# Reshaping an antibody against a Xanthomonas protein

The target was a colicin immunity domain-containing protein from Xanthomonas, or possibly one domain of it: MKNRLGTYIDLLSGFVNGNVGALDFQKAYLEKFKKETARLDESIYNLLDAFFGDVDAYTDDQELLRENPSYYLDEKALRARASQVMSDLWNRRSARG

The starting binder was an antibody Fv: VH: EVQLVQSGAEVKKPGASVKVSCKASGYTFTYHQMHWVRQAPGQGLEWMGRISLFRGRTNYAQKFQGRVTMTRDTSISTAYMELSRLRSDDTAVYYCARRSLGYWGQGTLVTVSS VL: QSVLTQPPSVSEAPRQRVTISCSGSSSNIGSKFVHWYQQLPGKAPKLLIYYNNFRPAGVSDRFSGSKSGTSASLAISGLQSEDEADYYCAAIDSSTYDWVFGGGTKLTVL

Modelled complex:
């Protein structure tokens, strides 16, 4: 069975590498985290929970981006954030040893 | 339109408690964290803590542990921060903020004086 | 005592360039994104730069951010009188996930 962090890393990798579109990634991540029931390490939970809000704030609506630019993320910003989250999860998994 | 609207200014005596509200509109309330940040007069910004609005889990800065309580009422899209056992150095503007501190309420001045 | 170190003030003439520094550690700036906020007198902070060097729509390209090692910089070119404000850097601490701020820098345009 693939471990819990590995399933998040796979999902993130698919979006970061361009294999999964931003809207499909948004739906998949939001559903995955809403259904999350595992007792995650506190630092991992905080990372995934903060990212939950970033993913929800993604939009391809240019009027929303222009009118509320401190709230909404475009695809470039979401991908930059996802890359950082993926790196942080990888480092956390490695540190567990 | 996305908005965070906070409750009005308060004057309190030392030893009392204050509860500041932050009402959100224009987006999905429960999918985000709400952060609280304060700023004493002439001073910098100080992070107090956050609440996961989806699950209600909280994380407080160590300085405020034991004195701060953050809650939310999802039925009215409102977050709350309560600070107890107030002292004069708690005089500050208290802000709510969302999404990596990207969007801020207008602030609530709390004055603690005898 | 702020966790991130900023100069208390900087000043420069109109139309010139100024840089505001932000010094941290491996547990914050060294491993996490840096964000910058502009605070006009009597106003709430406004997001100016996020994720080291991204600008929200509507923020002038006169503002730019950069990060190297455990330090970050905000650069403001073409200085205007309306740039007079307090500027704060911020990041997450990698061990606690608390947000930490710089002490703020007052910018004066002379």
């Amino acid at each position: 069975m693939k471990n819990r962090l590995g399933t998040y890393i796979d999902l993130l990798s698919g979006f970061v590498n361009g294999n999964v579109g931003a809207l499909d990634f948004q739906k998949a991540y939001l559903e995955k985290f809403k259904k999350e029931t595992a007792r995650l390490d506190e630092s991992i939970y905080n990372l995934l929970d903060a990212f939950f809000g970033d993913v929800d704030a993604y939009t391809d609506d240019q009027e929303l981006l222009r009118e509320n630019p401190s709230y909404y993320l475009d695809e470039k910003a979401l991908r930059a954030r996802a890359s950082q989250v993926m790196s942080d999860l990888w480092n956390r998994r490695s540190a567990r040893g | 339109e996305v908005q965070l609207v906070q409750s009005g200014a308060e004057v309190k005596k030392p030893g009392a408690s204050v509860k500041v509200s932050c009402k959100a509109s224009g987006y999905t309330f429960t999918y985000h964290q709400m952060h609280w940040v304060r700023q004493a007069p002439g001073q910098g910004l100080e992070w107090m803590g956050r609440i996961s609005l989806f699950r209600g889990r909280t994380n407080y800065a160590q300085k405020f542990q034991g004195r701060v309580t953050m809650t939310r009422d999802t039925s009215i899209s409102t977050a709350y921060m309560e600070l107890s056992r107030l002292r004069s150095d708690d005089t500050a503007v208290y802000y709510c903020a969302r999404r990596s501190l990207g969007y801020w309420g207008q602030g609530t001045l709390v004055t603690v004086s005898s | 005592q702020s966790v991130l170190t900023q100069p208390p003030s900087v000043s420069e003439a109109p139309r010139q360039r100024v840089t505001i520094s932000c010094s941290g550690s491996s547990s914050n700036i060294g491993s996490k994104f840096v964000h910058w906020y502009q605070q006009l007198p009597g106003k709430a902070p406004k997001l100016l730069i996020y994720y080291n060097n991204f600008r929200p729509a509507g923020v002038s390209d006169r503002f730019s951010g950069s990060k190297s090692g455990t330090s970050a910089s905000l650069a403001i070119s073409g200085l205007q009188s309306e740039d007079e404000a307090d500027y704060y850097c911020a990041a997450i601490d990698s061990s606690t996930y608390d947000w930490v701020f710089g002490g703020g820098t007052k910018l004066t345009v002379l």

The site was largely helical. In the starting model, the heavy chain lay over a stretch containing Y45, D49, F52 and D56 and reached across to Y71 in a loop. The light chain met that loop at P69 and S70, followed the helix from K76 to R92, and also touched S43, N46 and L47.

Binder residues carry the prefix H: or L: for the heavy or light chain, and target residues have no prefix. Numbering is sequential along each chain rather than by an antibody scheme. All structures and effects on binding were computed, and none was tested in an experiment. Each round began from the working design, meaning the best one found up to that point.

Round 1. The replacement H:R57→S, in CDR-H2, was predicted to be deleterious. The long arginine side chain had rested against Y45, which serine could hardly reach. Nearby, H:R55 also lost its hydrogen bond to the backbone of F33, suggesting that the shorter residue loosened this part of the interface. The starting sequence remained the working design.

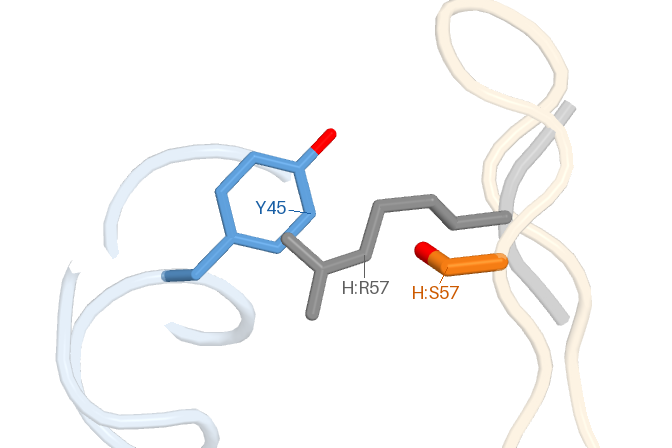
H:R57→S beside target Y45, with the old side chain in gray, the new one in orange and the target residue in blue. These views use one predicted model apiece and draw its polar contacts as dashes; the text counts only contacts that most of the models share.

Round 2. H:Y27→F in CDR-H1 was combined with L:F54→A in CDR-L2, and predicted affinity fell sharply. H:Y27 had touched Y71, while the ring of L:F54 had covered K76, A77 and A80. One replacement removed a hydroxyl and the other a whole ring, but the variant could not be placed reliably on the target, and this round could not divide the blame. Neither was kept.

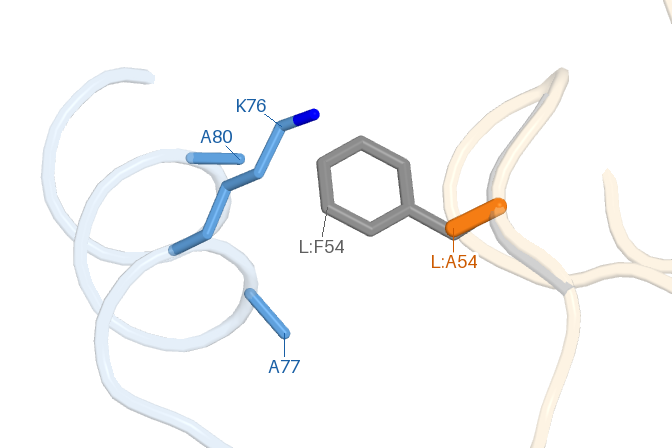
L:F54→A laid onto the earlier design's pose, with target K76, A77 and A80.

Round 3. With L:P56→M, in CDR-L2, the modelled interface deteriorated. Methionine preserved the proline's contact with P69 and added S70, and H:R98 gained a contact with Y71, so the contacts did not explain the loss. Proline's restraint on the backbone may have been worth more than the extra reach, and it stayed in the working design.

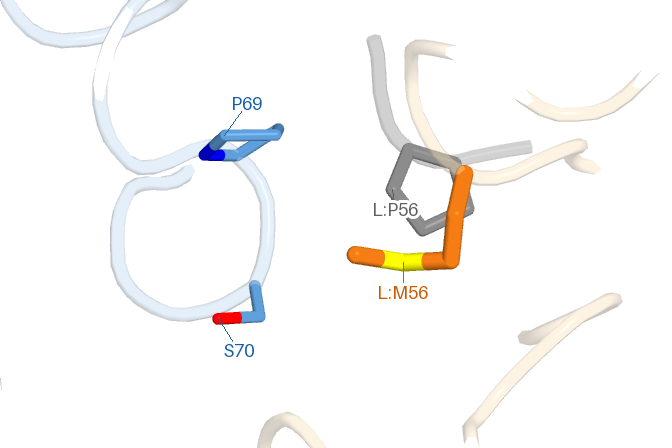
L:P56→M next to target P69 and S70.

Round 4. L:F54→L was predicted to be strongly deleterious. Phenylalanine had lain against K76, A77 and A80, whereas the leucine variant had no dependable binding pose. Small alanines can leave a shallow patch on a helix, and a flat ring probably covered this one better than a branched side chain could. Phenylalanine was retained.

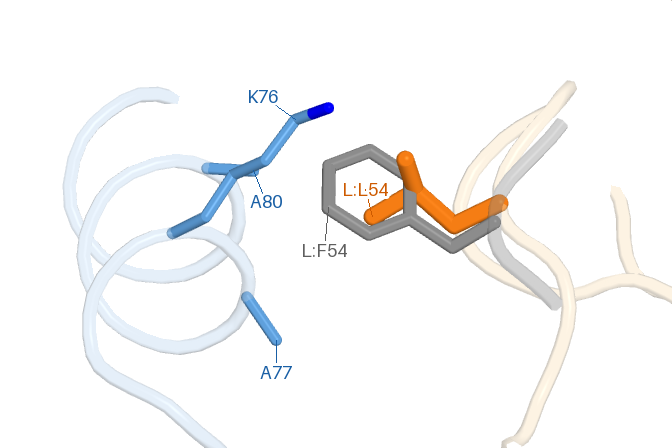
L:F54→L with target K76, A77 and A80.

Round 5. Predicted affinity rose with H:F54→L, in CDR-H2. The phenylalanine had contacted K34 and F52; leucine kept F52 and exchanged K34 for F33. It may have fitted more comfortably against these two aromatic residues. The gain came even though L:Y97 lost its packing and hydrogen bond with R92, and H:L54 entered the working design.

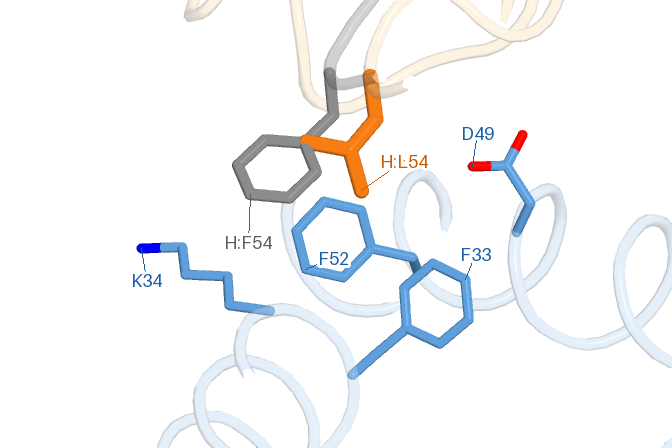
H:F54→L among target F33, K34, D49 and F52.

Round 6. L:Y97→E, in CDR-L3, was predicted to be beneficial. Glutamate lay against N46 and L47 as tyrosine had, but brought a negative charge close to D88, which would ordinarily be unfavorable. Elsewhere, H:R99 gained contact with A57 and L:F33 with A80, while H:Y31 lost a backbone hydrogen bond to G53. The local contacts offered no clear reason for the improvement. L:E97 was carried forward.

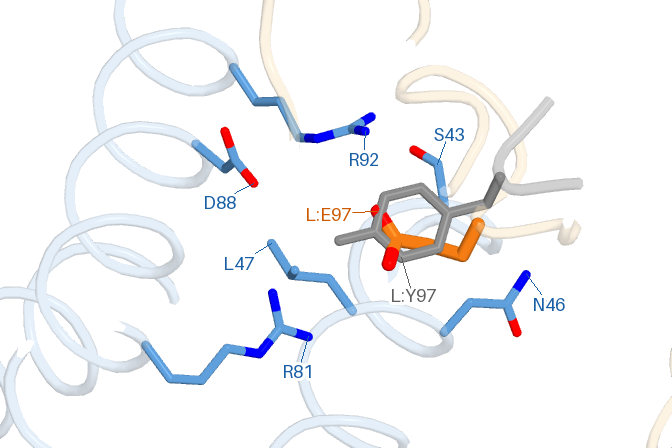
L:Y97→E with target S43, N46, L47, R81, D88 and R92.

Round 7. After H:R99→I, in CDR-H3, the modelled interface deteriorated badly. Arginine had touched G53, D54, A57, Y71 and L73, forming a salt bridge with D54 and a hydrogen bond to the backbone of Y71. An isoleucine side chain could supply neither polar interaction, a likely reason that the variant found no convincing pose. The arginine stayed.

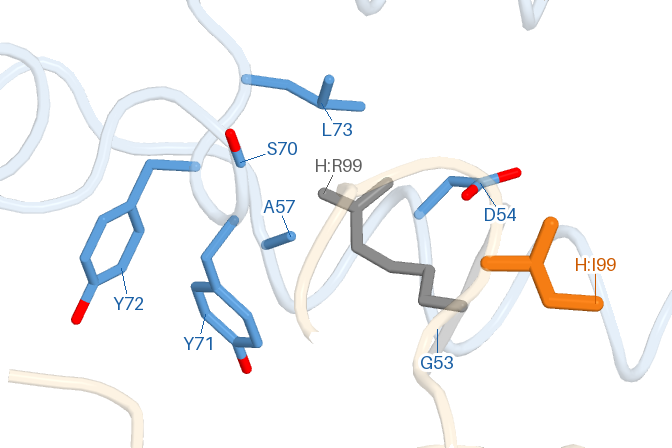
H:R99→I laid onto the earlier design's pose, near target G53, D54, A57 and S70 through L73.

Round 8. L:F54→V brought a large fall in predicted affinity. Valine held no consistent contact with the target where the ring had spanned K76, A77 and A80. As with leucine, hydrophobic character alone appeared insufficient, and the replacement was dropped.

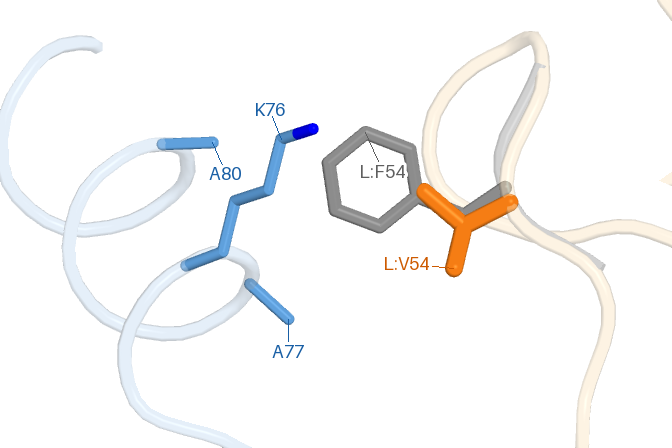
L:F54→V beside target K76, A77 and A80.

Round 9. Together, H:R55→Y in CDR-H2 and L:A57→D in CDR-L2 were predicted to be highly deleterious. Arginine had formed hydrogen bonds with Y45 and the backbones of F33, K34 and E36. Tyrosine kept the bonds to F33 and K34 and leaned against F33 and Y45, but lost the other two bonds. Aspartate still touched P69, now setting a charge against a nonpolar ring. Either change could have contributed, and both were discarded.

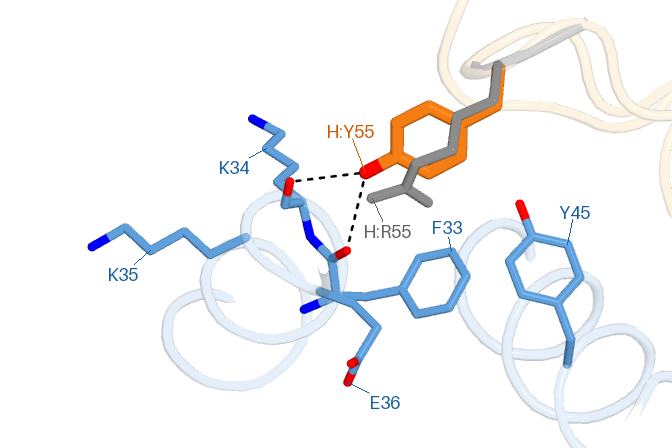
H:R55→Y with target F33, K34, K35, E36 and Y45.

Round 10. Predicted affinity fell with L:F54→N. The small polar side chain made no lasting contact in place of those with K76, A77 and A80, again pointing to the value of the ring. The contacts did not show why the penalty was milder than for leucine or valine. The working design was unchanged.

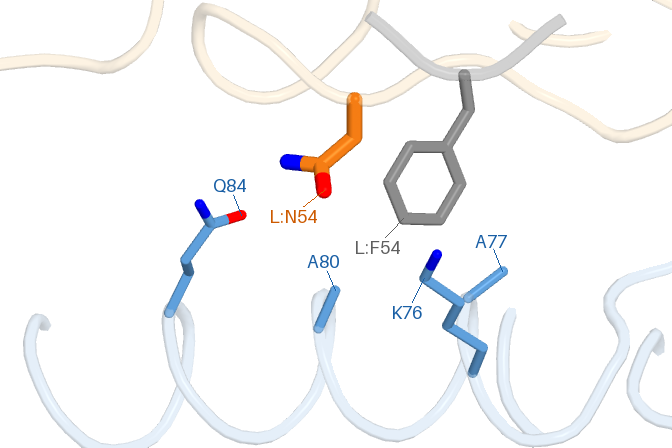
L:F54→N near target K76, A77, A80 and Q84.

Round 11. L:K32→Q in CDR-L1 was paired with L:E97→F in CDR-L3, and the modelled interface improved. Lysine had formed a salt bridge with D88 but sat near the positive R81; glutamine offered D88 an uncharged hydrogen bond. Glutamate had touched N46 and L47 while close to the negative D88; phenylalanine settled against S43, L47 and D88. H:Y31 also regained its backbone bond to G53. Removing two like-charge pairings plausibly helped, though neither replacement was tested alone. Both were adopted.

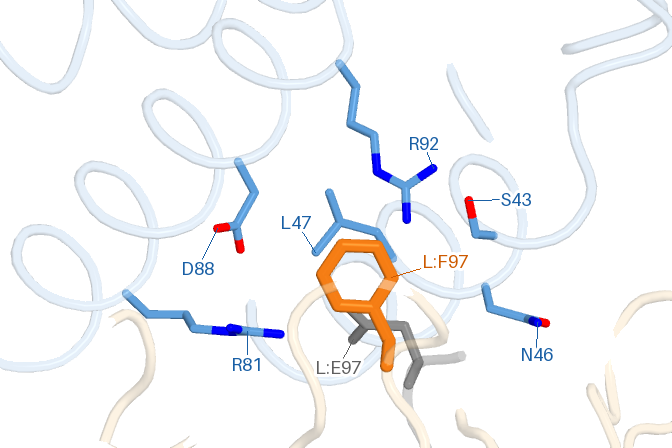
L:E97→F among target S43, N46, L47, R81, D88 and R92.

Round 12. The reversion H:L54→F was predicted to be neutral. It kept the contact with F52 and traded F33 back for K34. The advantage leucine had shown in round 5 therefore seemed to depend on the rest of the design, whose light chain had since changed. Leucine remained in place.

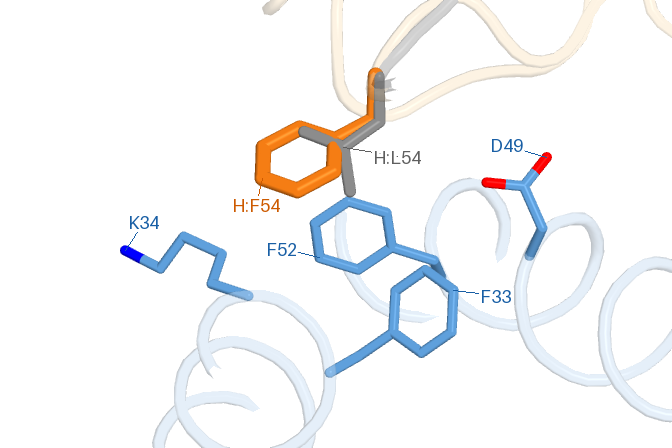
H:L54→F with target F33, K34, D49 and F52.

Round 13. With H:L101→P, in CDR-H3, predicted affinity rose. Leucine had touched Y71 and L73, whereas proline lay along the whole run of S70, Y71, Y72 and L73. The backbones of H:G102 and H:V2 gained hydrogen bonds to S70 and Y71, respectively, and H:S100 came against D54, although Y71 lost its contact with H:Y27 and its bond to H:H32. Proline may have held CDR-H3 in a shape that matched the target loop. It joined the working design.

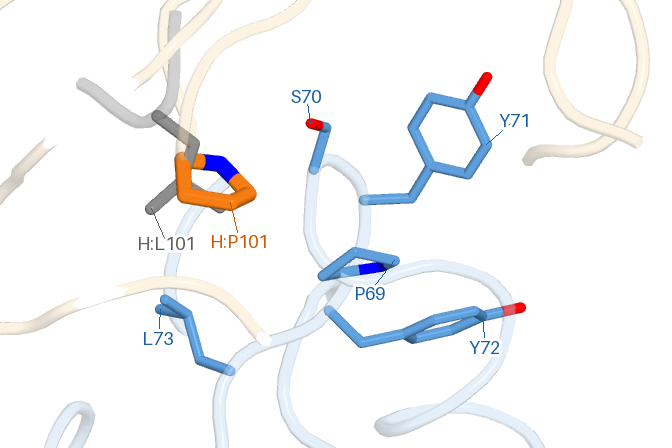
H:L101→P beside target P69, S70, Y71, Y72 and L73.

Round 14. H:H32→F, in CDR-H1, made the modelled interface deteriorate severely. Histidine had sat against G53 and formed a hydrogen bond with D56. Phenylalanine could not make that bond and only grazed G53, and neighboring H:Y31 lost its bonds to K34 and G53. The position appeared to need a compact polar ring, so histidine stayed.

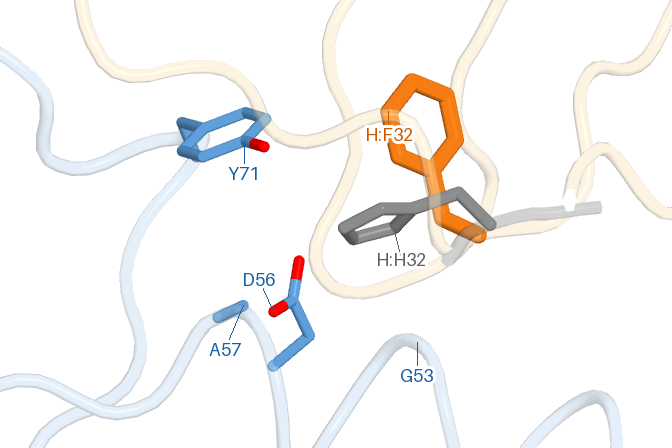
H:H32→F with target G53, D56, A57 and Y71.

Round 15. Predicted affinity held about steady after L:S31→N, in CDR-L1. Both residues bonded to Q84 through their own backbone, which probably made the side chain of little consequence. The working design kept serine.

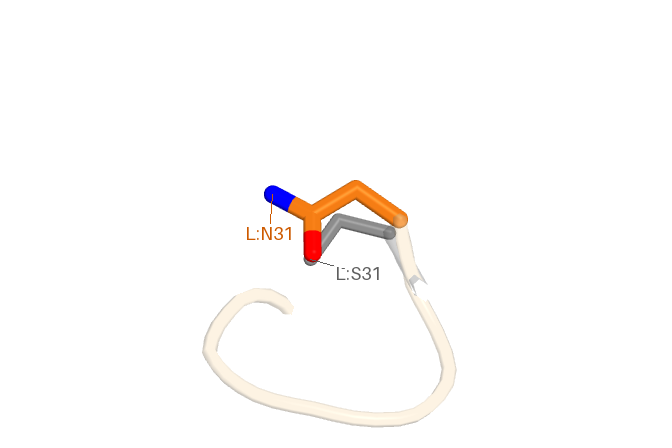
L:S31→N, with no target residue close enough to be drawn.

Round 16. H:L54→M was predicted to be neutral. Methionine reached the same F33 and F52 as leucine, although adjacent H:R55 lost its hydrogen bond to the backbone of K34. This patch seemed to accept several sizeable hydrophobic side chains, and leucine was retained.

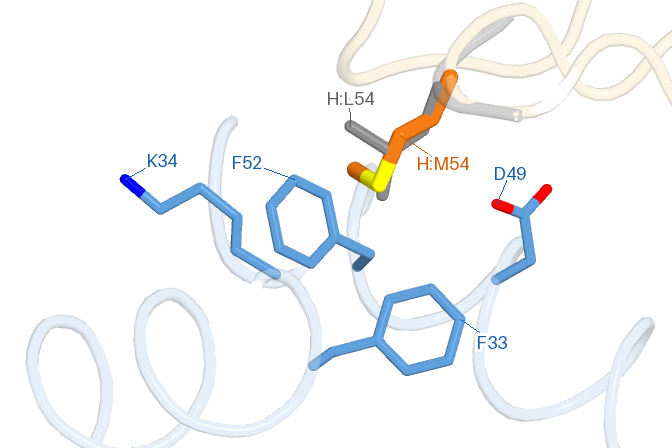
H:L54→M near target F33, K34, D49 and F52.

Round 17. L:S95→T, in CDR-L3, left predicted affinity essentially unchanged. The hydrogen bond to R92 came from the binder's backbone and survived the added methyl group. Farther away, Y71 regained contact with H:Y27 and lost its bond to H:V2. The replacement was not carried forward.

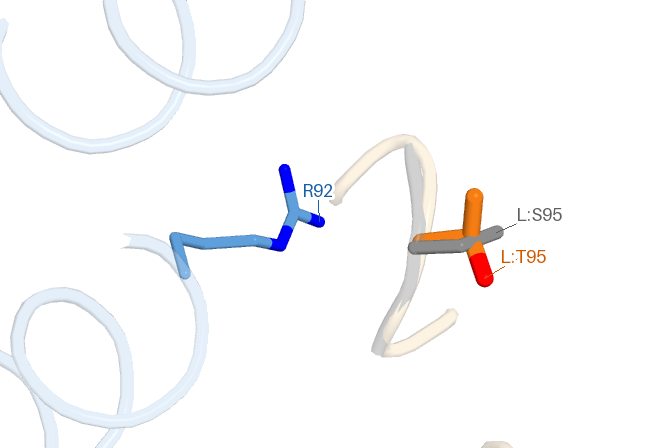
L:S95→T beside target R92.

The best design overall was the one produced in round 13: VH: EVQLVQSGAEVKKPGASVKVSCKASGYTFTYHQMHWVRQAPGQGLEWMGRISLLRGRTNYAQKFQGRVTMTRDTSISTAYMELSRLRSDDTAVYYCARRSPGYWGQGTLVTVSS VL: QSVLTQPPSVSEAPRQRVTISCSGSSSNIGSQFVHWYQQLPGKAPKLLIYYNNFRPAGVSDRFSGSKSGTSASLAISGLQSEDEADYYCAAIDSSTFDWVFGGGTKLTVL

It differed from the start by H:F54→L, H:L101→P, L:K32→Q and L:Y97→F, the last reached by way of glutamate. Its predicted affinity was far higher than that of the starting antibody, and its interface was modelled with confidence.

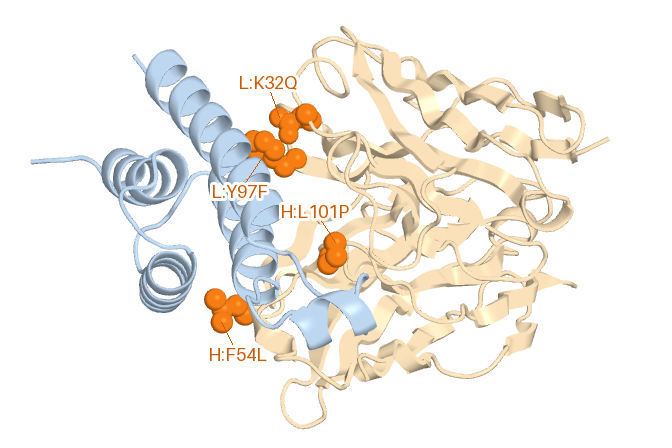
The whole final complex, with the target in pale blue, the binder in pale orange and the side chains that differ from the start as orange spheres.

On the heavy chain, the predictions favored polar partners for the target's acidic helix: H:H32 at D56, supported in the final model by the untested H:Q33 and H:S52 at D49 and H:S100 at D54. They favored proline at H:101 against the S70 to L73 loop and a long side chain, arginine, at H:57 against Y45. H:54 accepted leucine, methionine or phenylalanine beside F52 in the later designs. H:R55 supplied several bonds to the target backbone, though it was never replaced alone. Arginine was strongly preferred to isoleucine at H:99, but by the final model it had lost its earlier contacts and sat near R81, leaving its role there uncertain.

On the light chain, the predictions favored an aromatic ring at L:54 over K76 and A77, proline at L:56 beside P69, and the uncharged combination of L:Q32 and L:F97 around D88. They argued against shrinking L:F54 or H:R57, against exchanging hydrogen-bonding side chains for nonpolar ones beside the target's D54 and D56, and against assuming that extra contact alone would help. Conservative replacements at L:31 and L:95, which met the target through their backbones, offered no predicted gain.